# Nanobody design against a Xanthomonadales IS200-like transposase

The target was a transposase IS200-like protein from Xanthomonadales, possibly a single domain of it.

Target sequence: MPQHIVQRGNNRLPCFLDDGDRLRYLHLLHEALHATGCQLHAYVLMDKHVHLLAMPPAKGRIGQMMQRLGRNYVALFNGRHGRTGTLWEGRYKACLVNSADYVRRCYRYIELNPARARMTDDPMAYRWSSCPANLGQRRYSALAPHPGWLALGNDPIE

Starting nanobody, numbered sequentially along the chain: QVQLVETGGGLVQPGGSLKLSCAASGSISRFFFMGWYRQAPGKQRELVATMFSDGAAFSEDSVKGRFTISRDNAKNTVYLQMNSLKPEDTAVYYCNAVSTILLRNSYWGQGTQVTVSS

A model of the two together, with the target as the first chain:
């Protein structure tokens, strides 16, 4: 069952100070996905928090993925910026996504988040989200969107 | 799709050097990162080094100071300079590239054998 994952920076401080931090986060996310067998459906890397929509192959795999990812990113962030201590405001938060309607809302929330936060006028242009790939996925068949997204009744933007 | 071709593997004595090359069939500027992995017999594939699209490099602790990753954007090629080679470096070395779109477009080469033995 897919999970909507949110992890926030401590005290509402940025968890990404530059695009180099986002790039390294994506690298560590890629490694964590491979190590746990989790499948990523959507993501967005905001200044102060992260949203992921991911499908685990078995119970406990999202927890393993996030532990690996969160720990390794903190070490890298602290090393790059001369910091010590925690970066994240506690554990990640996750919700089981148990309906097609809920899946569709999660996709829209995650991919429109940069526009809602006024980080971009066009979510298709925001480099640090899955929006460009998800909206193009129908043409390439490279992404396996959750069945709820495919059952919206209206096709994704071509 | 992108094809990745590794070359430069071979048999070398301990303390020796090899330079691996990973040539891409298209522009490497489109990837978030490219890197080298290795897999020794009976072990899981492990990361060795990563070249990020901003030009920064990362190396695992076991090879830090001995292996250096670099790139040539004009040749669409990423390199791994391997110095002070040890028997535990024996493995098949794989090139990997990860697209700026969704991490799902991960491309792998076929691998090149590196053997370090007397």
């Amino acid at each position: 069952m897919p999970q909507h994952i949110v992890q926030r920076g401590n005290n509402r401080l940025p968890c990404f100070l530059d695009d180099g931090d986002r790039l390294r986060y994506l690298h560590l996310l890629h490694e964590a996905l491979h190590a746990t067998g989790c499948q990523l459906h959507a993501y967005v890397l905001m200044d102060k928090h992260v949203h992921l929509l991911a499908m685990p192959p078995a119970k406990g795999r999202i927890g393993q993925m996030m532990q690996r990812l969160g720990r390794n990113y903190v070490a890298l962030f602290n090393g790059r910026h001369g910091r010590t201590g925690t970066l994240w405001e506690g554990r990640y938060k996750a919700c089981l996504v148990n309906s097609a309607d809920y899946v569709r809302r999660c996709y829209r929330y995650i991919e429109l988040n940069p526009a809602r936060a006024r980080m971009t006028d066009d979510p298709m242009a925001y480099r640090w989200s899955s929006c460009p790939a998800n909206l193009g996925q129908r043409r390439y068949s490279a992404l396996a969107p959750h069945p709820g997204w495919l059952a919206l009744g209206n096709d994704p933007i071509e | 799709q992108v094809q990745l071709v590794e070359t430069g593997g071979g048999l070398v004595q301990p303390g020796g050097s090899l330079k691996l090359s990973c040539a891409a069939s298209g522009s490497i500027s489109r990837f978030f990162f490219m890197g080298w992995y290795r897999q020794a017999p009976g072990k899981q594939r492990e990361l060795v080094a990563t070249m990020f699209s901003d030009g920064a490099a990362f190396s695992e602790d076991s090879v830090k100071g001995r292996f250096t990753i670099s790139r040539d954007n004009a040749k669409n090629t990423v390199y791994l300079q391997m110095n002070s080679l040890k028997p535990e470096d024996t493995a098949v070395y794989y090139c990997n590239a990860v697209s700026t779109i969704l991490l799902r477009n991960s491309y792998w080469g076929q691998g090149t054998q590196v053997t370090v033995s007397s």

All structures and binding effects here were computational predictions, not experimental measurements.

## F33Y in CDR1

Given F33Y, the model expected greatly diminished binding relative to the starting design. The binder's F33 had rested against L26, H27 and H30 on a target helix, but the variant could not be placed reliably. Tyrosine adds only a hydroxyl, so this site may have lacked room or a partner for it. The starting design remained the running best.

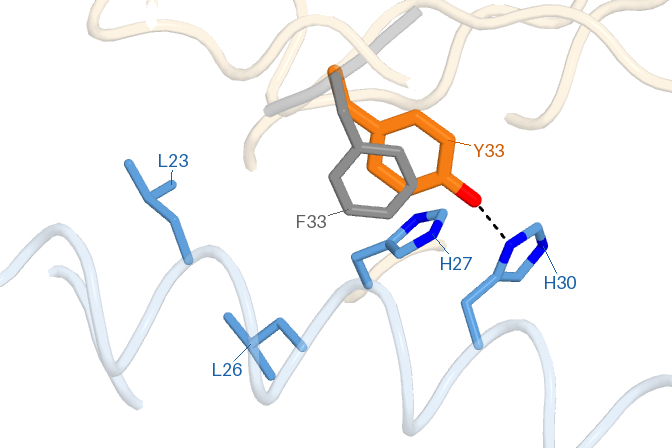
F33Y beside target L23, L26, H27 and H30, with the old side chain gray, the new one orange and target residues blue. Dashes in these pictures mark polar contacts in a single prediction; the text counts only contacts that most of the models share.

## I101L in CDR3

The predicted binding call for I101L was a gain. The binder's I101 had touched target A133, whereas L101 settled against target L26, L29, H30 and L40. Its neighbors rearranged: binder L103 gave up target L26 and L29, T100 took over A133, and L102 reached H41. In CDR2, S53 gained a hydrogen bond to target R127.

Leucine branches farther from the backbone than isoleucine, which may have let it fit this largely hydrophobic patch. The variant became the running best.

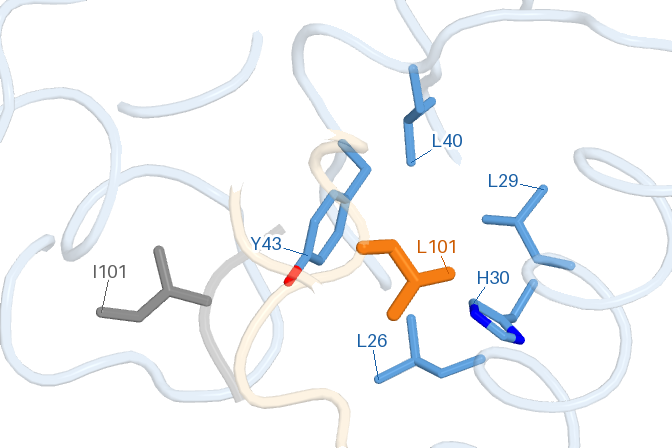
I101L with target L26, L29, H30, L40 and Y43, the old binder laid onto the new pose.

## F32Y in CDR1

Under F32Y, predicted binding was better. Like the phenylalanine before it, binder Y32 lay against target L23, L26, R127 and W128. It also formed hydrogen bonds to target Y43 and the backbone of R127. A hydroxyl costs energy to remove from water, and here its new partners probably repaid that cost while the ring kept its packing. The running best now carried I101L and F32Y.

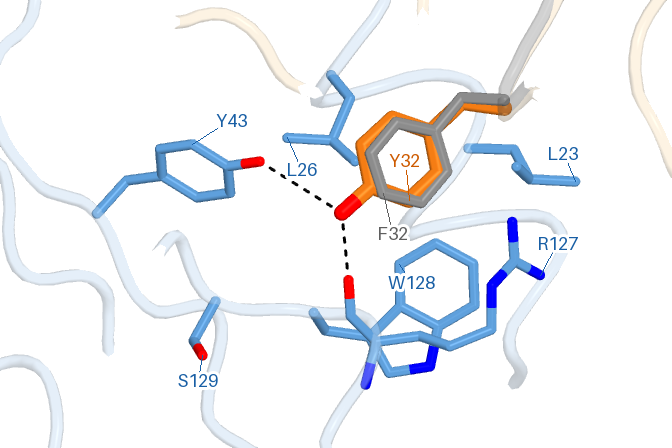
F32Y among target L23, L26, Y43, R127, W128 and S129.

## L102D in CDR3

With L102D, binding was expected to diminish. Binder L102 had contacted target H41, S130 and A133, and aspartate kept only A133. The nanobody shifted, giving its L101 a backbone hydrogen bond to target Y43 and contacts with R127 and W128. However, binder Y32 lost both hydrogen bonds and its contact with target L26. A short, charged side chain seemed a poor substitute for leucine's nonpolar surface, and L102 was kept.

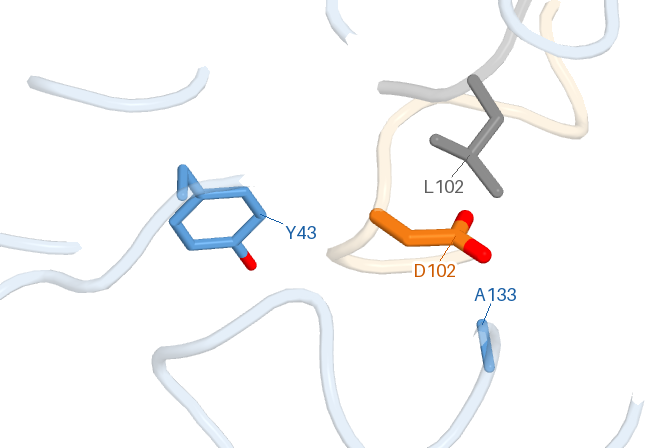
L102D near target Y43 and A133, the old binder laid onto the new pose.

## F31H in CDR1

The computed call for F31H was a large loss. Binder F31 had only grazed target R127, yet the more polar histidine left no dependable binding arrangement. So slight a contact did not explain the result, and the replacement was dropped.

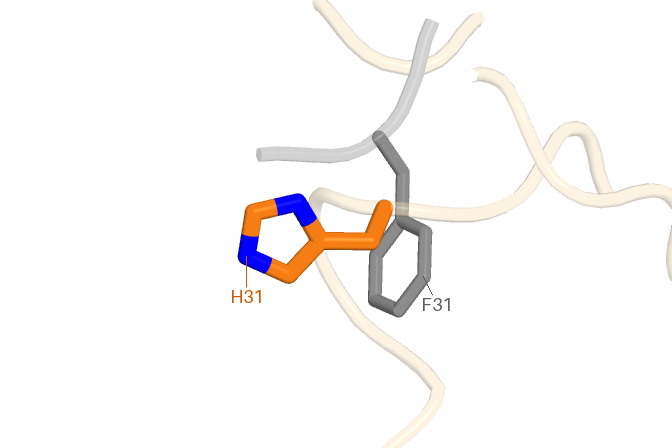
F31H, with no target residue close enough to be drawn.

## F52Y in CDR2

Under F52Y, modelled binding was much worse. Binder F52 had lain along target L23, R24 and H27, where a flat ring can cover both leucine and the nonpolar parts of polar side chains. Tyrosine gave no trustworthy complex, perhaps because its hydroxyl disturbed a close fit. F52 stayed.

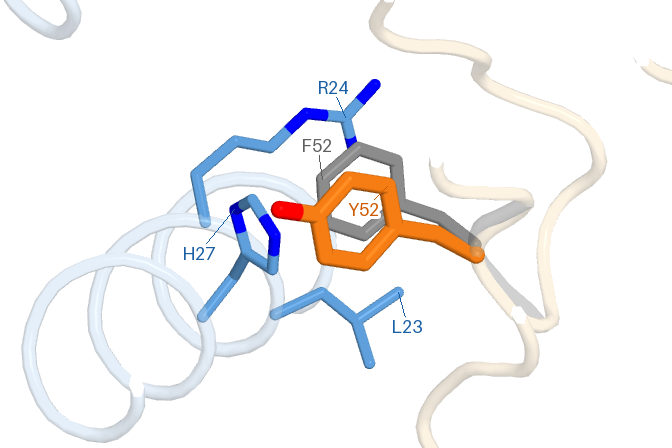
F52Y with target L23, R24 and H27, the variant laid onto the earlier pose.

## D54F in CDR2

Given D54F, the model expected far weaker binding. Binder D54 had touched target L23 and formed a salt bridge with R24, while the variant's placement was uncertain. Phenylalanine removed the negative charge and added bulk, either of which could have mattered. The running best kept D54.

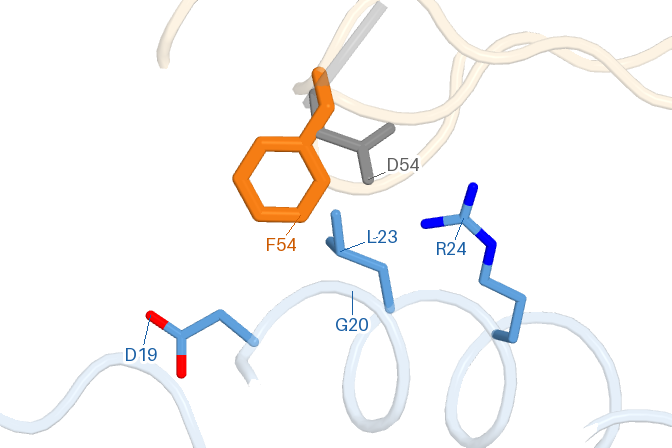
D54F with target D19, G20, L23 and R24, the variant laid onto the earlier pose.

## F31T in CDR1

The predicted call for F31T was a large loss, with no reliable pose. As with histidine, losing a glancing contact with target R127 hardly accounted for this. Both replacements were smaller and more polar, so binder F31 may have been supporting the shape of CDR1. It was retained.

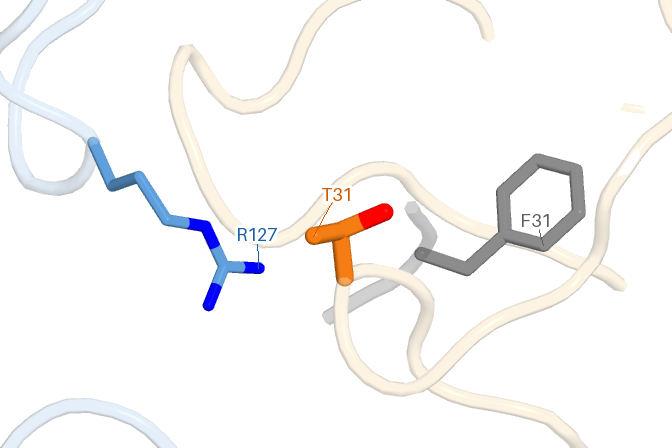
F31T near target R127, the variant laid onto the earlier pose.

## F52Q in CDR2

Under F52Q, predicted binding fell sharply, and no convincing complex emerged. Flexible, polar glutamine probably could not reproduce the broad ring surface that binder F52 presented to target L23, R24 and H27. It was not carried forward.

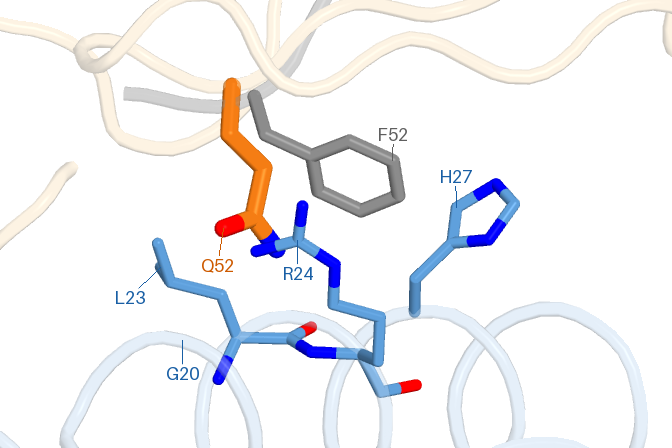
F52Q with target G20, L23, R24 and H27, the variant laid onto the earlier pose.

## V98P in CDR3

With V98P, the model expected diminished binding. Proline touched target H30 just as valine had, but the nanobody moved. Binder L103 gained target L26 and H30, while L101 lost L26, T100 lost A133, and Y32 lost its hydrogen bond to Y43. Proline restricts the backbone and lacks an amide hydrogen, so it may have redirected CDR3 despite preserving the local contact. V98 stayed.

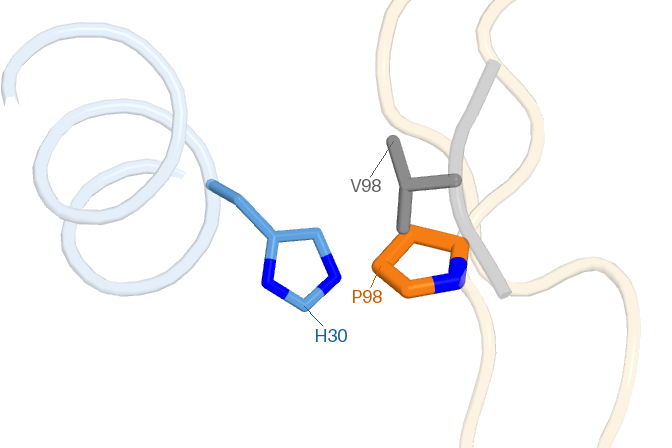
V98P beside target H30.

## F33L in CDR1

The computed call for F33L was a large loss. Leucine kept the position hydrophobic, but no credible pose replaced the one in which binder F33 met target L26, H27 and H30. Together with F33Y, this suggested a need for phenylalanine's particular shape, a flat ring with nothing added at its tip. F33 was kept.

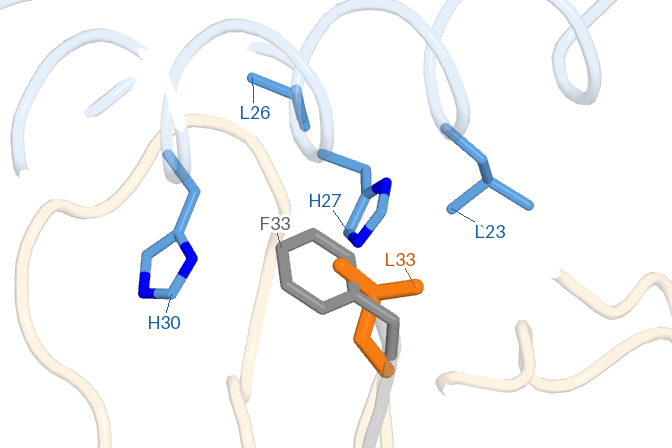
F33L with target L23, L26, H27 and H30, the variant laid onto the earlier pose.

## R104T in CDR3

Under R104T, predicted binding was much worse. Binder R104 had made no consistent target contact, whereas threonine touched target L40. The pose changed, bringing binder L103 onto target L26, L29 and L40. Meanwhile, hydrogen bonds from binder Y32 to target Y43 and from framework Y37 to target E31 disappeared, as did the contact of binder T100 with A133. The new packing apparently did not compensate, and R104, which may have helped position the loop, was retained.

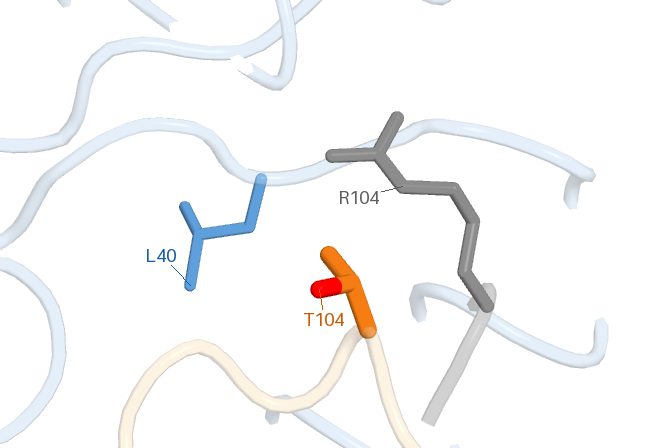
R104T near target L40, the old binder laid onto the new pose.

## F58E in CDR2

Given F58E, the model expected greatly diminished binding. Binder F58 had only brushed target H27, and the variant had no well-defined placement. That contact offered little explanation, though exchanging a ring for a charge might have unsettled the nanobody's own surface. The replacement was discarded.

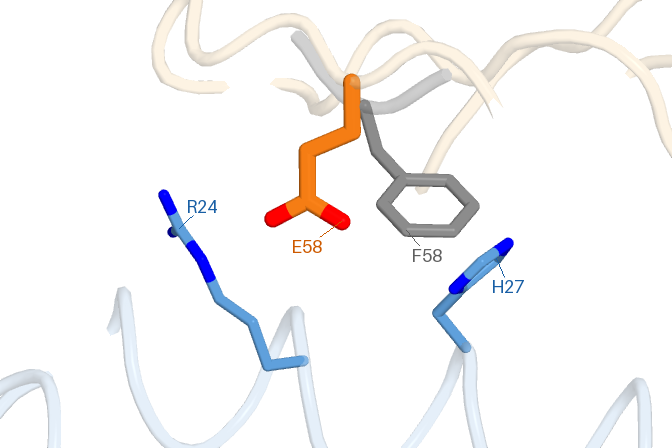
F58E with target R24 and H27, the variant laid onto the earlier pose.

## F52I in CDR2

The predicted call for F52I was a large loss, again without a dependable pose. Isoleucine is hydrophobic but branched, unlike the ring that had covered target L23, R24 and H27. With tyrosine and glutamine also disfavored, neither hydrophobicity nor aromaticity alone seemed sufficient, and binder F52 remained.

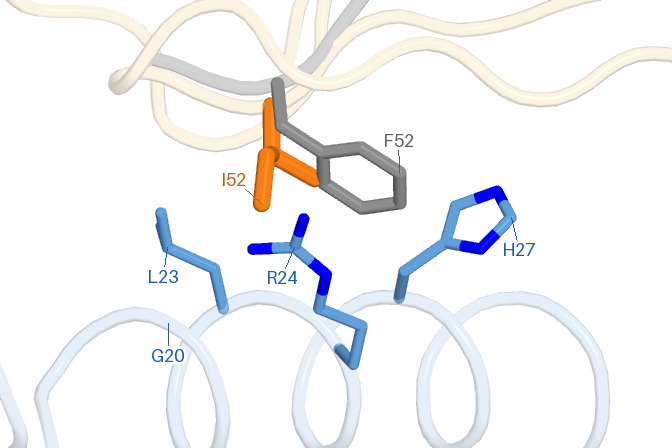
F52I with target G20, L23, R24 and H27, the variant laid onto the earlier pose.

## D54Y in CDR2

Under D54Y, modelled binding was far worse, and the complex was unresolved. Tyrosine can form hydrogen bonds but cannot reproduce binder D54's salt bridge with target R24. Since both replacements here were large and neutral, the effects of size and charge remained inseparable. D54 stayed.

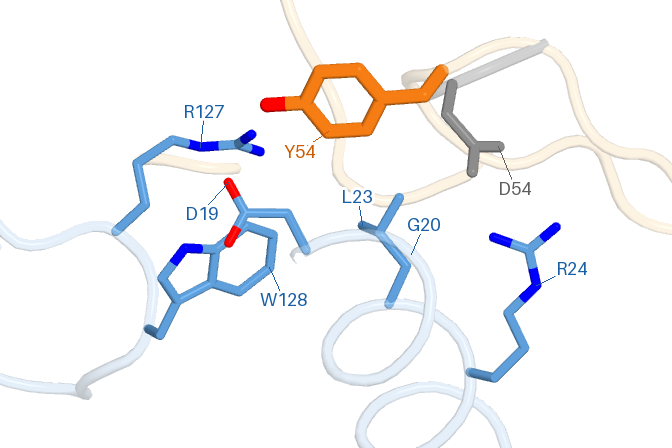
D54Y with target D19, G20, L23, R24, R127 and W128, the variant laid onto the earlier pose.

## A56V in CDR2

With A56V, the model expected much weaker binding. Binder A56 had scarcely reached target R24, while valine packed against it. The nanobody shifted, however: its Y32 lost the hydrogen bond to target Y43 and its packing against R127, and T100 left target A133. The extra bulk may have pushed the binder away from more valuable contacts, so A56 was kept.

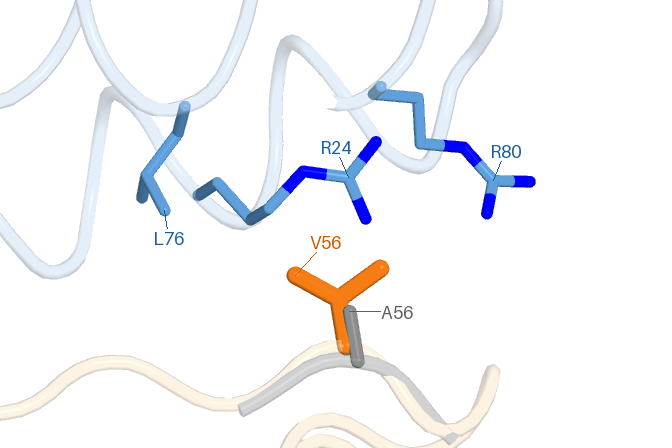
A56V with target R24, L76 and R80, the old binder laid onto the new pose.

## The resulting design

The best design overall combined I101L and F32Y. Its predicted binding was far better than that of the starting nanobody, with moderate confidence in the modelled interface.

Final sequence: QVQLVETGGGLVQPGGSLKLSCAASGSISRFYFMGWYRQAPGKQRELVATMFSDGAAFSEDSVKGRFTISRDNAKNTVYLQMNSLKPEDTAVYYCNAVSTLLLRNSYWGQGTQVTVSS

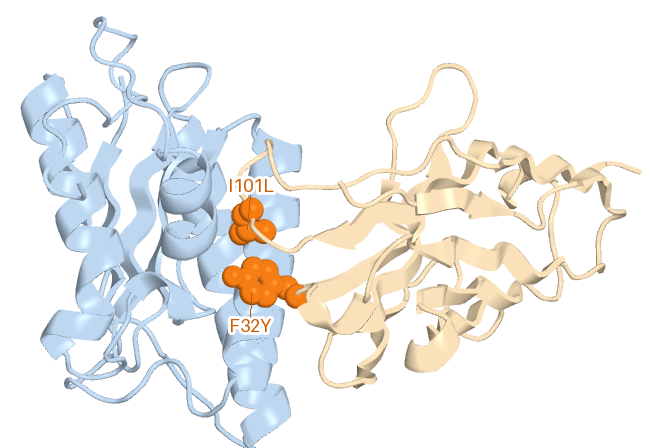
The whole final complex, with the target pale blue, the binder pale orange and side chains differing from the start shown as orange spheres.

## What this target wants from a binder

The predictions favored close packing along the target helix running through L23 to E31. Binder positions 33 and 52 preferred phenylalanine against this helix. Position 101 preferred leucine in the patch formed by target L26, L29, H30 and L40, supported by binder V98 against H30 and L102 against H41, S130 and A133.

Polar groups were favored where they had partners. Binder Y32 bonded to target Y43 and the R127 backbone, and a small, acidic D54 paired with target R24. Further hydrogen bonds, not probed by direct replacement, joined binder Y37 to target H30 and E31, T50 to H27, and N105 to Q137.

The predictions argued against hydroxyls or non-aromatic side chains at binder positions 33 and 52, large rings at 54, added bulk at 56, proline at 98 and aspartate at 102. They also favored keeping binder F31, F58 and R104 despite their scant target contact. Every disfavored variant whose pose shifted lost the bond from binder Y32 to target Y43, which suggested preserving that arrangement before seeking new contacts.